Student: A tryptophan on a loop, beside a helix rich in arginine, marks this site on the regulatory protein RecX from Succinivibrionaceae.

The target sequence is: MNNSSFLKKKAKESDAALATNAALRFLSRREYSKLELYQKLCLKYTADAAKSAVKKCIENDWLSETRYIEMLHRHIISQNYGPLKFVIEAKKKGITSSLYDSLVRETDWKAVAITFLSKKISNSDTVSYEDKQKLLASLSRRGFSNSVCIEALEEYLGSSFEF

The starting minibinder, 84 residues long, is: MTPEEIVEAFEEYVKEQPLTPREAIGARLLFNEAVRRAGTTDPEKLIEHLKEAAEEHAAESPSPEEAQAFKAALAFIKEQARRQ

How are its mutants judged?

Tutor: All structures and outcomes here come from computation, and none from experiment. Each mutant is made from, and compared with, the best design so far, which we call the incumbent.

Student: Is Glu66Asp in the binder harmful or helpful?

Tutor: Very helpful, by prediction, and it becomes the incumbent. Glu66, in the fourth helix, has no stable target contact, whereas Asp66 forms a salt bridge with target Arg29. The binder's His57 and Ser61 backbone also gain hydrogen bonds to that arginine, and its Arg36 meets target Leu18. The shorter acid may hold Arg29 where other partners can reach it.

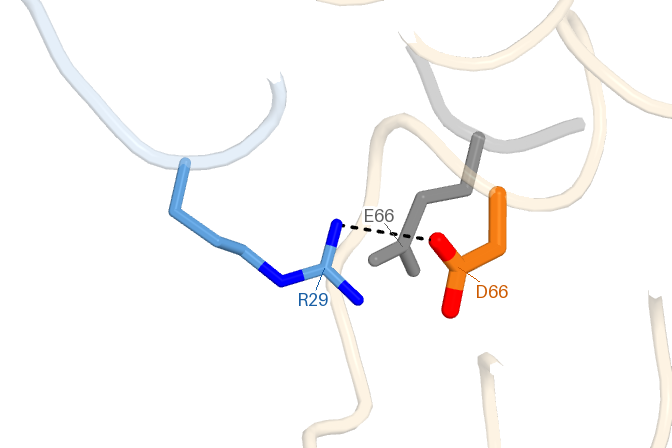
Glu66Asp beside target Arg29, with the old side chain gray, the new one orange and the target blue. Here and below, any dashes link polar atoms that lie close in one sampled model; the discussion ignores those that don't recur across predictions.

Student: Pick the word for the Glu11Pro mutant's binding: stronger or weaker?

Tutor: Weaker, in the model. Glu11 only grazes target Trp62, and proline makes no lasting contact. Although binder His57 and Ser63 gain hydrogen bonds to target Arg29, proline lacks a backbone amide hydrogen and probably unsettles the first helix.

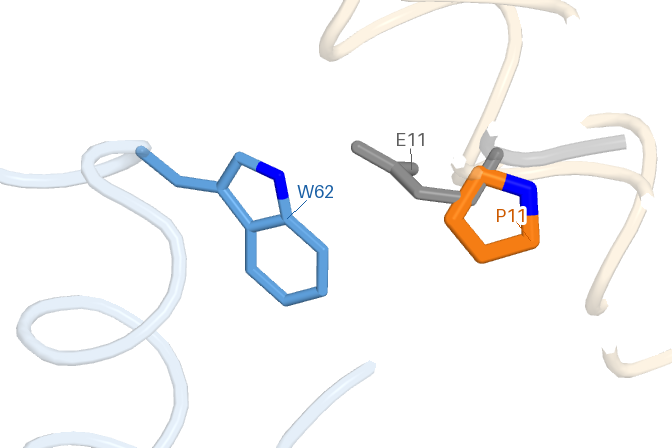
Glu11Pro near target Trp62.

Student: Frankly, is Arg22Glu bad news for binding?

Tutor: Yes, predicted binding suffers greatly. Arg22, in the second helix, rests against target Ser28 and Arg29, while the mutant cannot be placed reliably on the target. Losing that packing and bringing a negative charge near target Glu31 are both plausible causes.

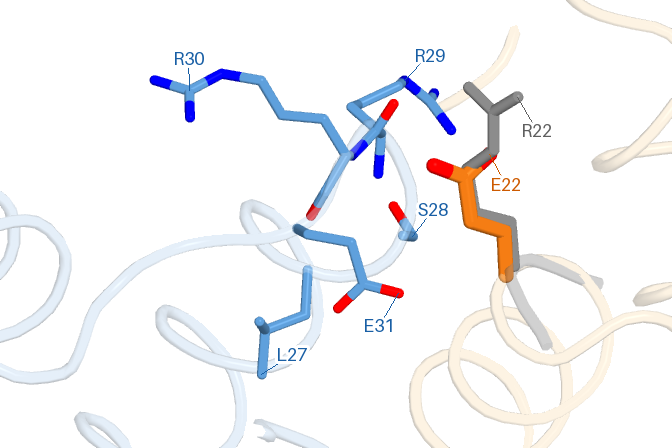
Arg22Glu laid onto the earlier design's pose, with target Leu27 through Glu31.

Student: With Thr40Ser, would the binder hold on more firmly?

Tutor: No, it is expected to hold about as firmly, so the incumbent stays. Neither side chain at this loop position keeps contact with the target, so the lost methyl group seems to matter little.

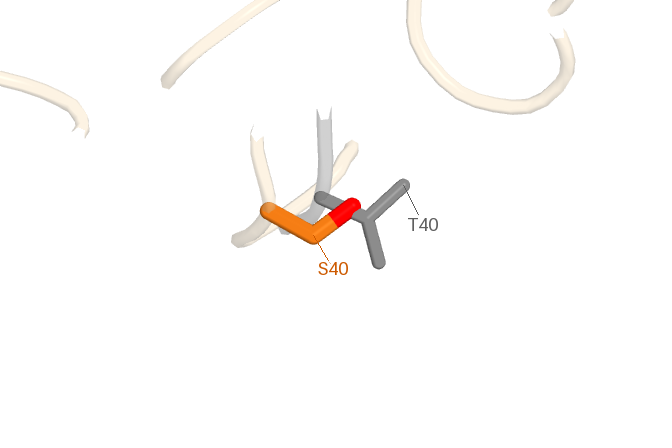
Thr40Ser, with no target residue close enough to draw.

Student: Does Arg28Tyr help or harm?

Tutor: It harms predicted binding badly. Arg28, in the second helix, lies against target Trp62. Tyrosine keeps that contact and adds target Leu24, while binder Pro21 reaches target Arg67. However, binder Arg22 leaves target Ser28, and binder Leu29 and Glu33 lose their packing and hydrogen bond, respectively, with target Asn21. The ring may fit only by shifting the helix.

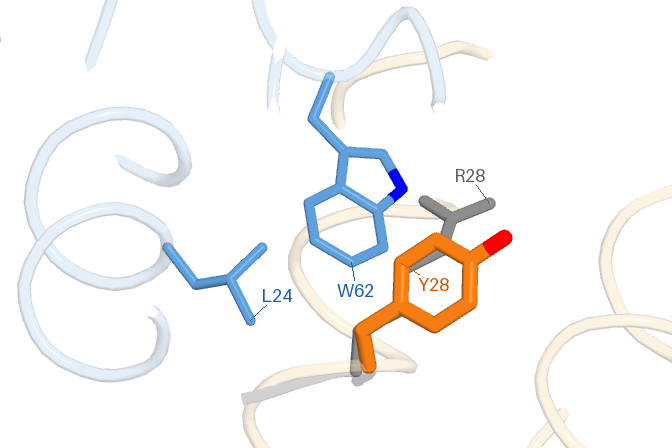
Arg28Tyr with target Leu24 and Trp62.

Student: And Arg28Phe: stronger or weaker?

Tutor: Weaker by prediction, though the drop is smaller than with tyrosine. Phenylalanine also touches target Leu24 and Trp62, and the same contacts disappear elsewhere. Binder Glu11 gains a salt bridge to target Lys56, and binder Arg22 a hydrogen bond to the backbone of target Ser28, which may soften the loss. Flexible arginine appears to suit this spot better than either ring, and it stays.

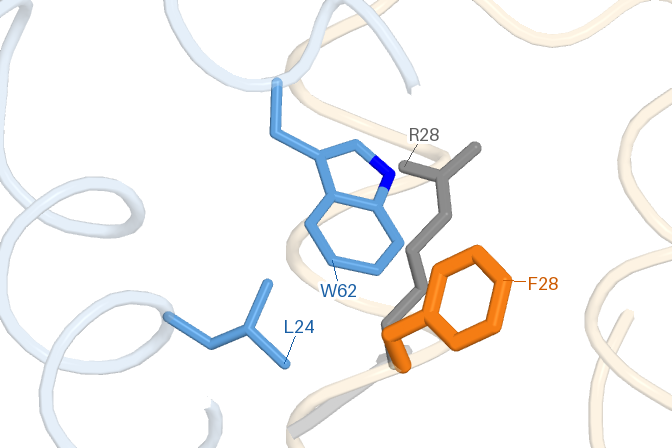
Arg28Phe with target Leu24 and Trp62.

Student: Is Arg36Leu bad news?

Tutor: Yes, modelled binding falls sharply. Arg36, late in the second helix, leans on target Leu18, and with leucine no trustworthy arrangement of the complex emerges. Leucine looks a natural partner for another leucine, so that contact alone does not explain the result.

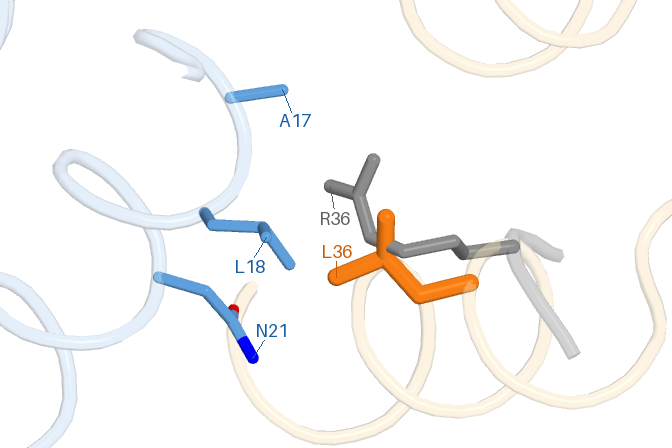
Arg36Leu with target Ala17, Leu18 and Asn21.

Student: Would Leu29Tyr give a firmer hold?

Tutor: Yes, a far firmer one is predicted, and this mutant becomes the incumbent, keeping Asp66. In the middle of the second helix, tyrosine sits against the same target residues as leucine: Asn21, Leu24 and Arg25. Binder His57 also gains a backbone hydrogen bond with target Arg29. The broad ring with its polar tip may cover this partly polar patch more fully, though the unchanged partners leave that uncertain.

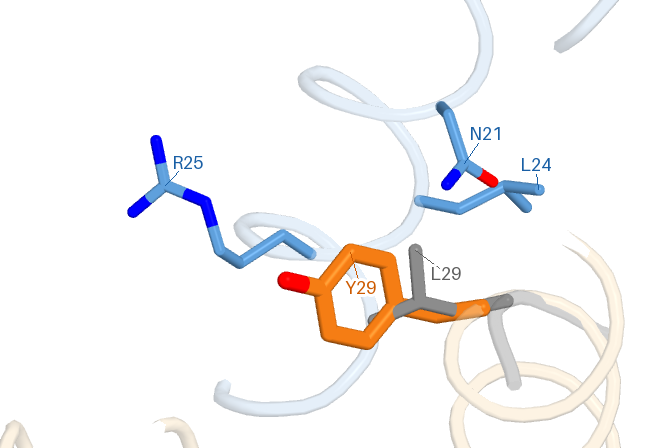
Leu29Tyr with target Asn21, Leu24 and Arg25.

Student: Is His57Tyr harmful or helpful?

Tutor: Neither, the prediction suggests, so histidine stays. From the third helix, both rings lie against target Arg25 and Arg29 and form hydrogen bonds with target Ser28 and Arg29. Tyrosine adds packing against Ser28, while binder Ser63 slips off Arg29. One polar ring seems able to stand in for the other.

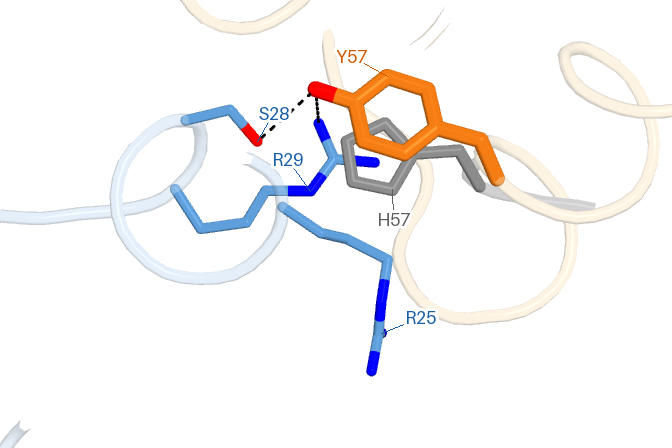
His57Tyr with target Arg25, Ser28 and Arg29.

Student: Take Arg22Glu again, now with Tyr29 in the binder: stronger or weaker?

Tutor: Far weaker again, in the model. Arg22 here lies along target Ser28, Arg29 and Arg30, and glutamate leaves the binder without a dependable placement. Tyr29 evidently cannot make up for this substitution.

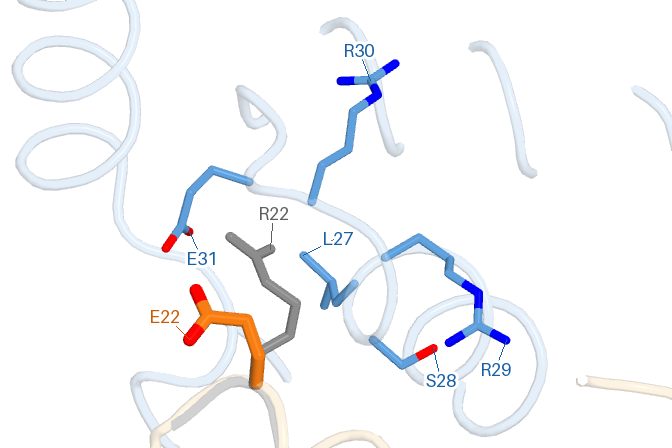
Arg22Glu laid onto the pose of the earlier design carrying Tyr29, with target Leu27 through Glu31.

Student: Plainly put, does Ile25Lys spell trouble?

Tutor: Yes, serious trouble for predicted binding. Ile25, on the second helix, nestles among target Leu24, Leu27, Ser28 and Trp62, whereas the lysine mutant finds no convincing fit. Burying a charge in this largely hydrophobic patch probably costs too much.

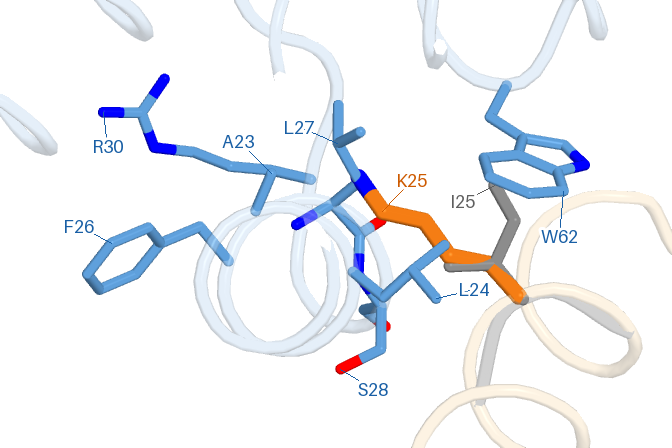
Ile25Lys laid onto the earlier design's pose, with target residues including Leu24, Leu27, Ser28 and Trp62.

Student: Would the binder grip more firmly with Pro62Ser?

Tutor: No, the computed grip is about the same, and proline stays. Either loop residue merely brushes target Arg29. Neighbouring binder Ser63 gains a hydrogen bond to that arginine, without evident benefit.

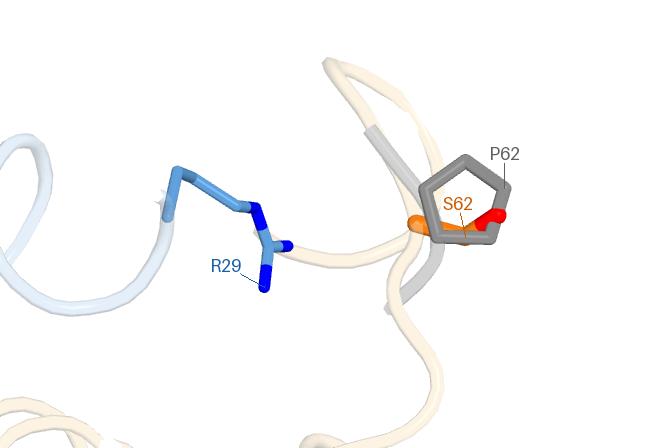
Pro62Ser near target Arg29.

Student: Is Glu11Gln a help or a harm?

Tutor: Neither, by prediction, so it is not carried forward. The glancing contact with target Trp62 fades, as it does with proline. Since glutamine also removes the charge, this supports the idea that proline's penalty comes from its effect on the helix.

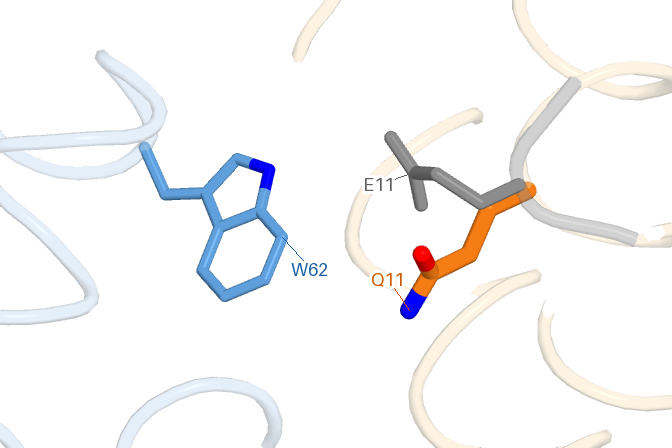
Glu11Gln near target Trp62.

Student: Which word fits His57Gln, stronger or weaker?

Tutor: Neither; modelled binding is about equal, and the incumbent stands. Glutamine still touches target Arg29 but gives up histidine's contact with target Arg25 and its hydrogen bonds to Ser28 and Arg29. Those bonds may contribute little overall, perhaps because water can replace them.

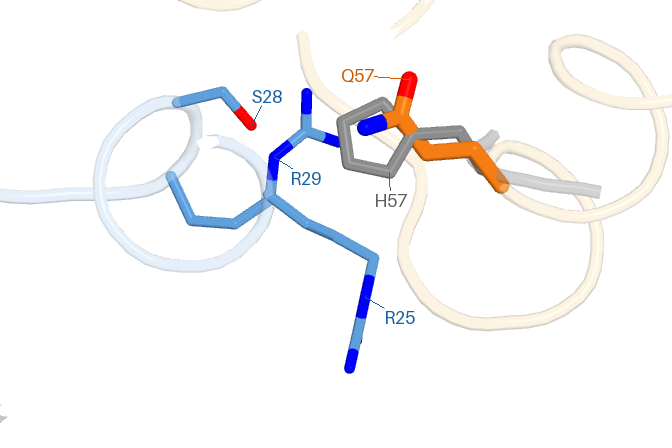
His57Gln with target Arg25, Ser28 and Arg29.

Student: Is Ser63Glu bad news for binding?

Tutor: No, the prediction is neutral, and serine stays. Both loop residues rest against target Arg29, and glutamate forms no salt bridge with it. Simply putting an acid near an arginine does not seem to be enough.

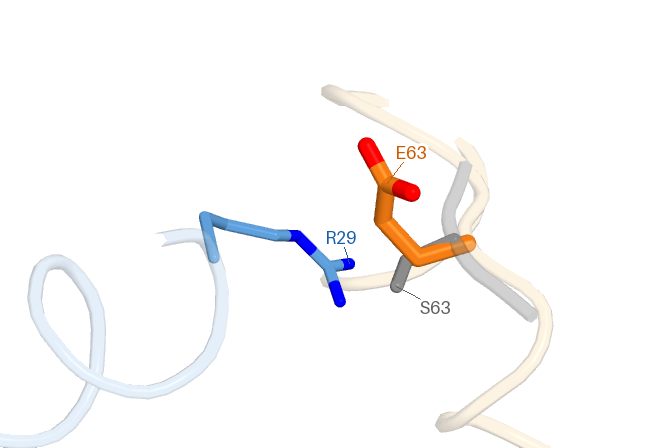
Ser63Glu beside target Arg29.

Student: Would Pro21Leu make the binder hold on more firmly?

Tutor: Yes, more firmly in the model, making this the new incumbent. Pro21, at the start of the second helix, has no consistent target contact, while leucine lies against target Arg67. Binder Arg22 loses its packing with target Ser28 and Arg29 and comes close to the like charge of Arg67. The added nonpolar contact may outweigh those costs.

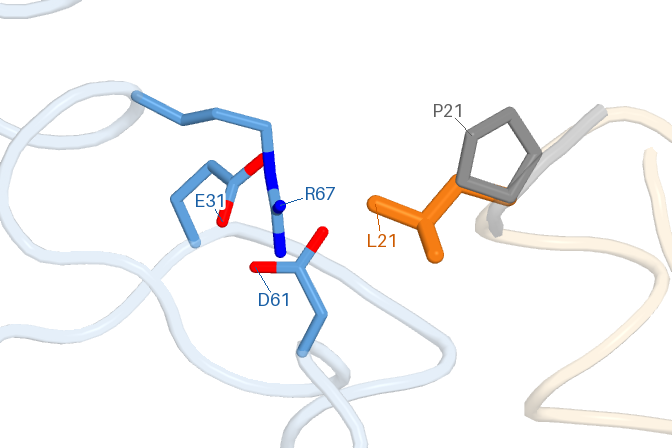
Pro21Leu with target Glu31, Asp61 and Arg67.

Student: Is Ser61Gly harmful or helpful?

Tutor: Neither, as computed, so the incumbent is unchanged. This loop residue forms a hydrogen bond to target Arg29 through its backbone, which glycine preserves, so the side chain looks dispensable. Binder Ser63 also gains a hydrogen bond to Arg29.

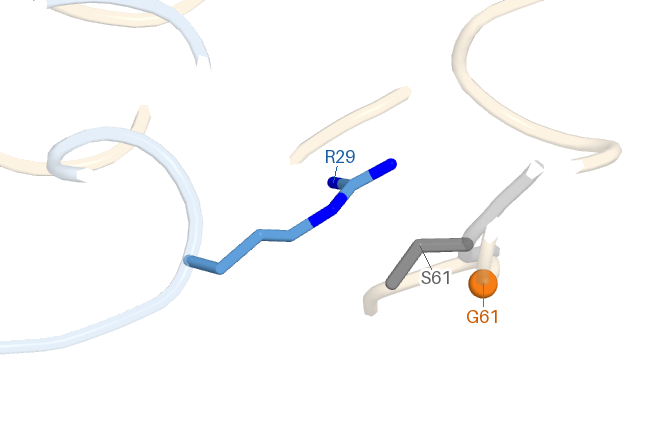
Ser61Gly beside target Arg29.

Student: Which design comes out best overall?

Tutor: The one combining Glu66Asp, Leu29Tyr and Pro21Leu. It ranks far above the start, and its interface is predicted with confidence.

Its sequence is: MTPEEIVEAFEEYVKEQPLTLREAIGARYLFNEAVRRAGTTDPEKLIEHLKEAAEEHAAESPSPEDAQAFKAALAFIKEQARRQ

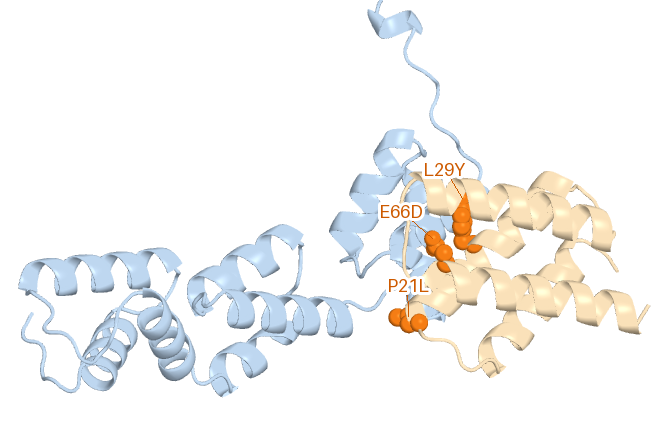
The whole final complex, with the target pale blue, the binder pale orange and the side chains of Leu21, Tyr29 and Asp66 as orange spheres.

Student: So what does this target want from a binder?

Tutor: The predictions favor an interface carried by the binder's second helix. That means hydrophobic Ile25 against target Leu24, Leu27 and Trp62, flexible Arg28 along that tryptophan, broad Tyr29 across target Asn21, Leu24 and Arg25, and nonpolar Leu21 against target Arg67. They favor arginine at binder position 22, which in the final design forms a salt bridge with target Glu31 and hydrogen bonds to the backbone of target Leu27 and Arg30. They also favor a short acid at binder position 66 to pair with target Arg29.

Around that core, binder Asn32 and Glu33 form hydrogen bonds with target Asn21, and binder Glu60 pairs with target Arg25, though no mutant tests them. Binder positions 40, 57 and 61 to 63 tolerate the substitutions tried. The predictions argue against giving the binder an acid at 22, lysine at 25, an aromatic ring at 28, leucine at 36 or proline at 11.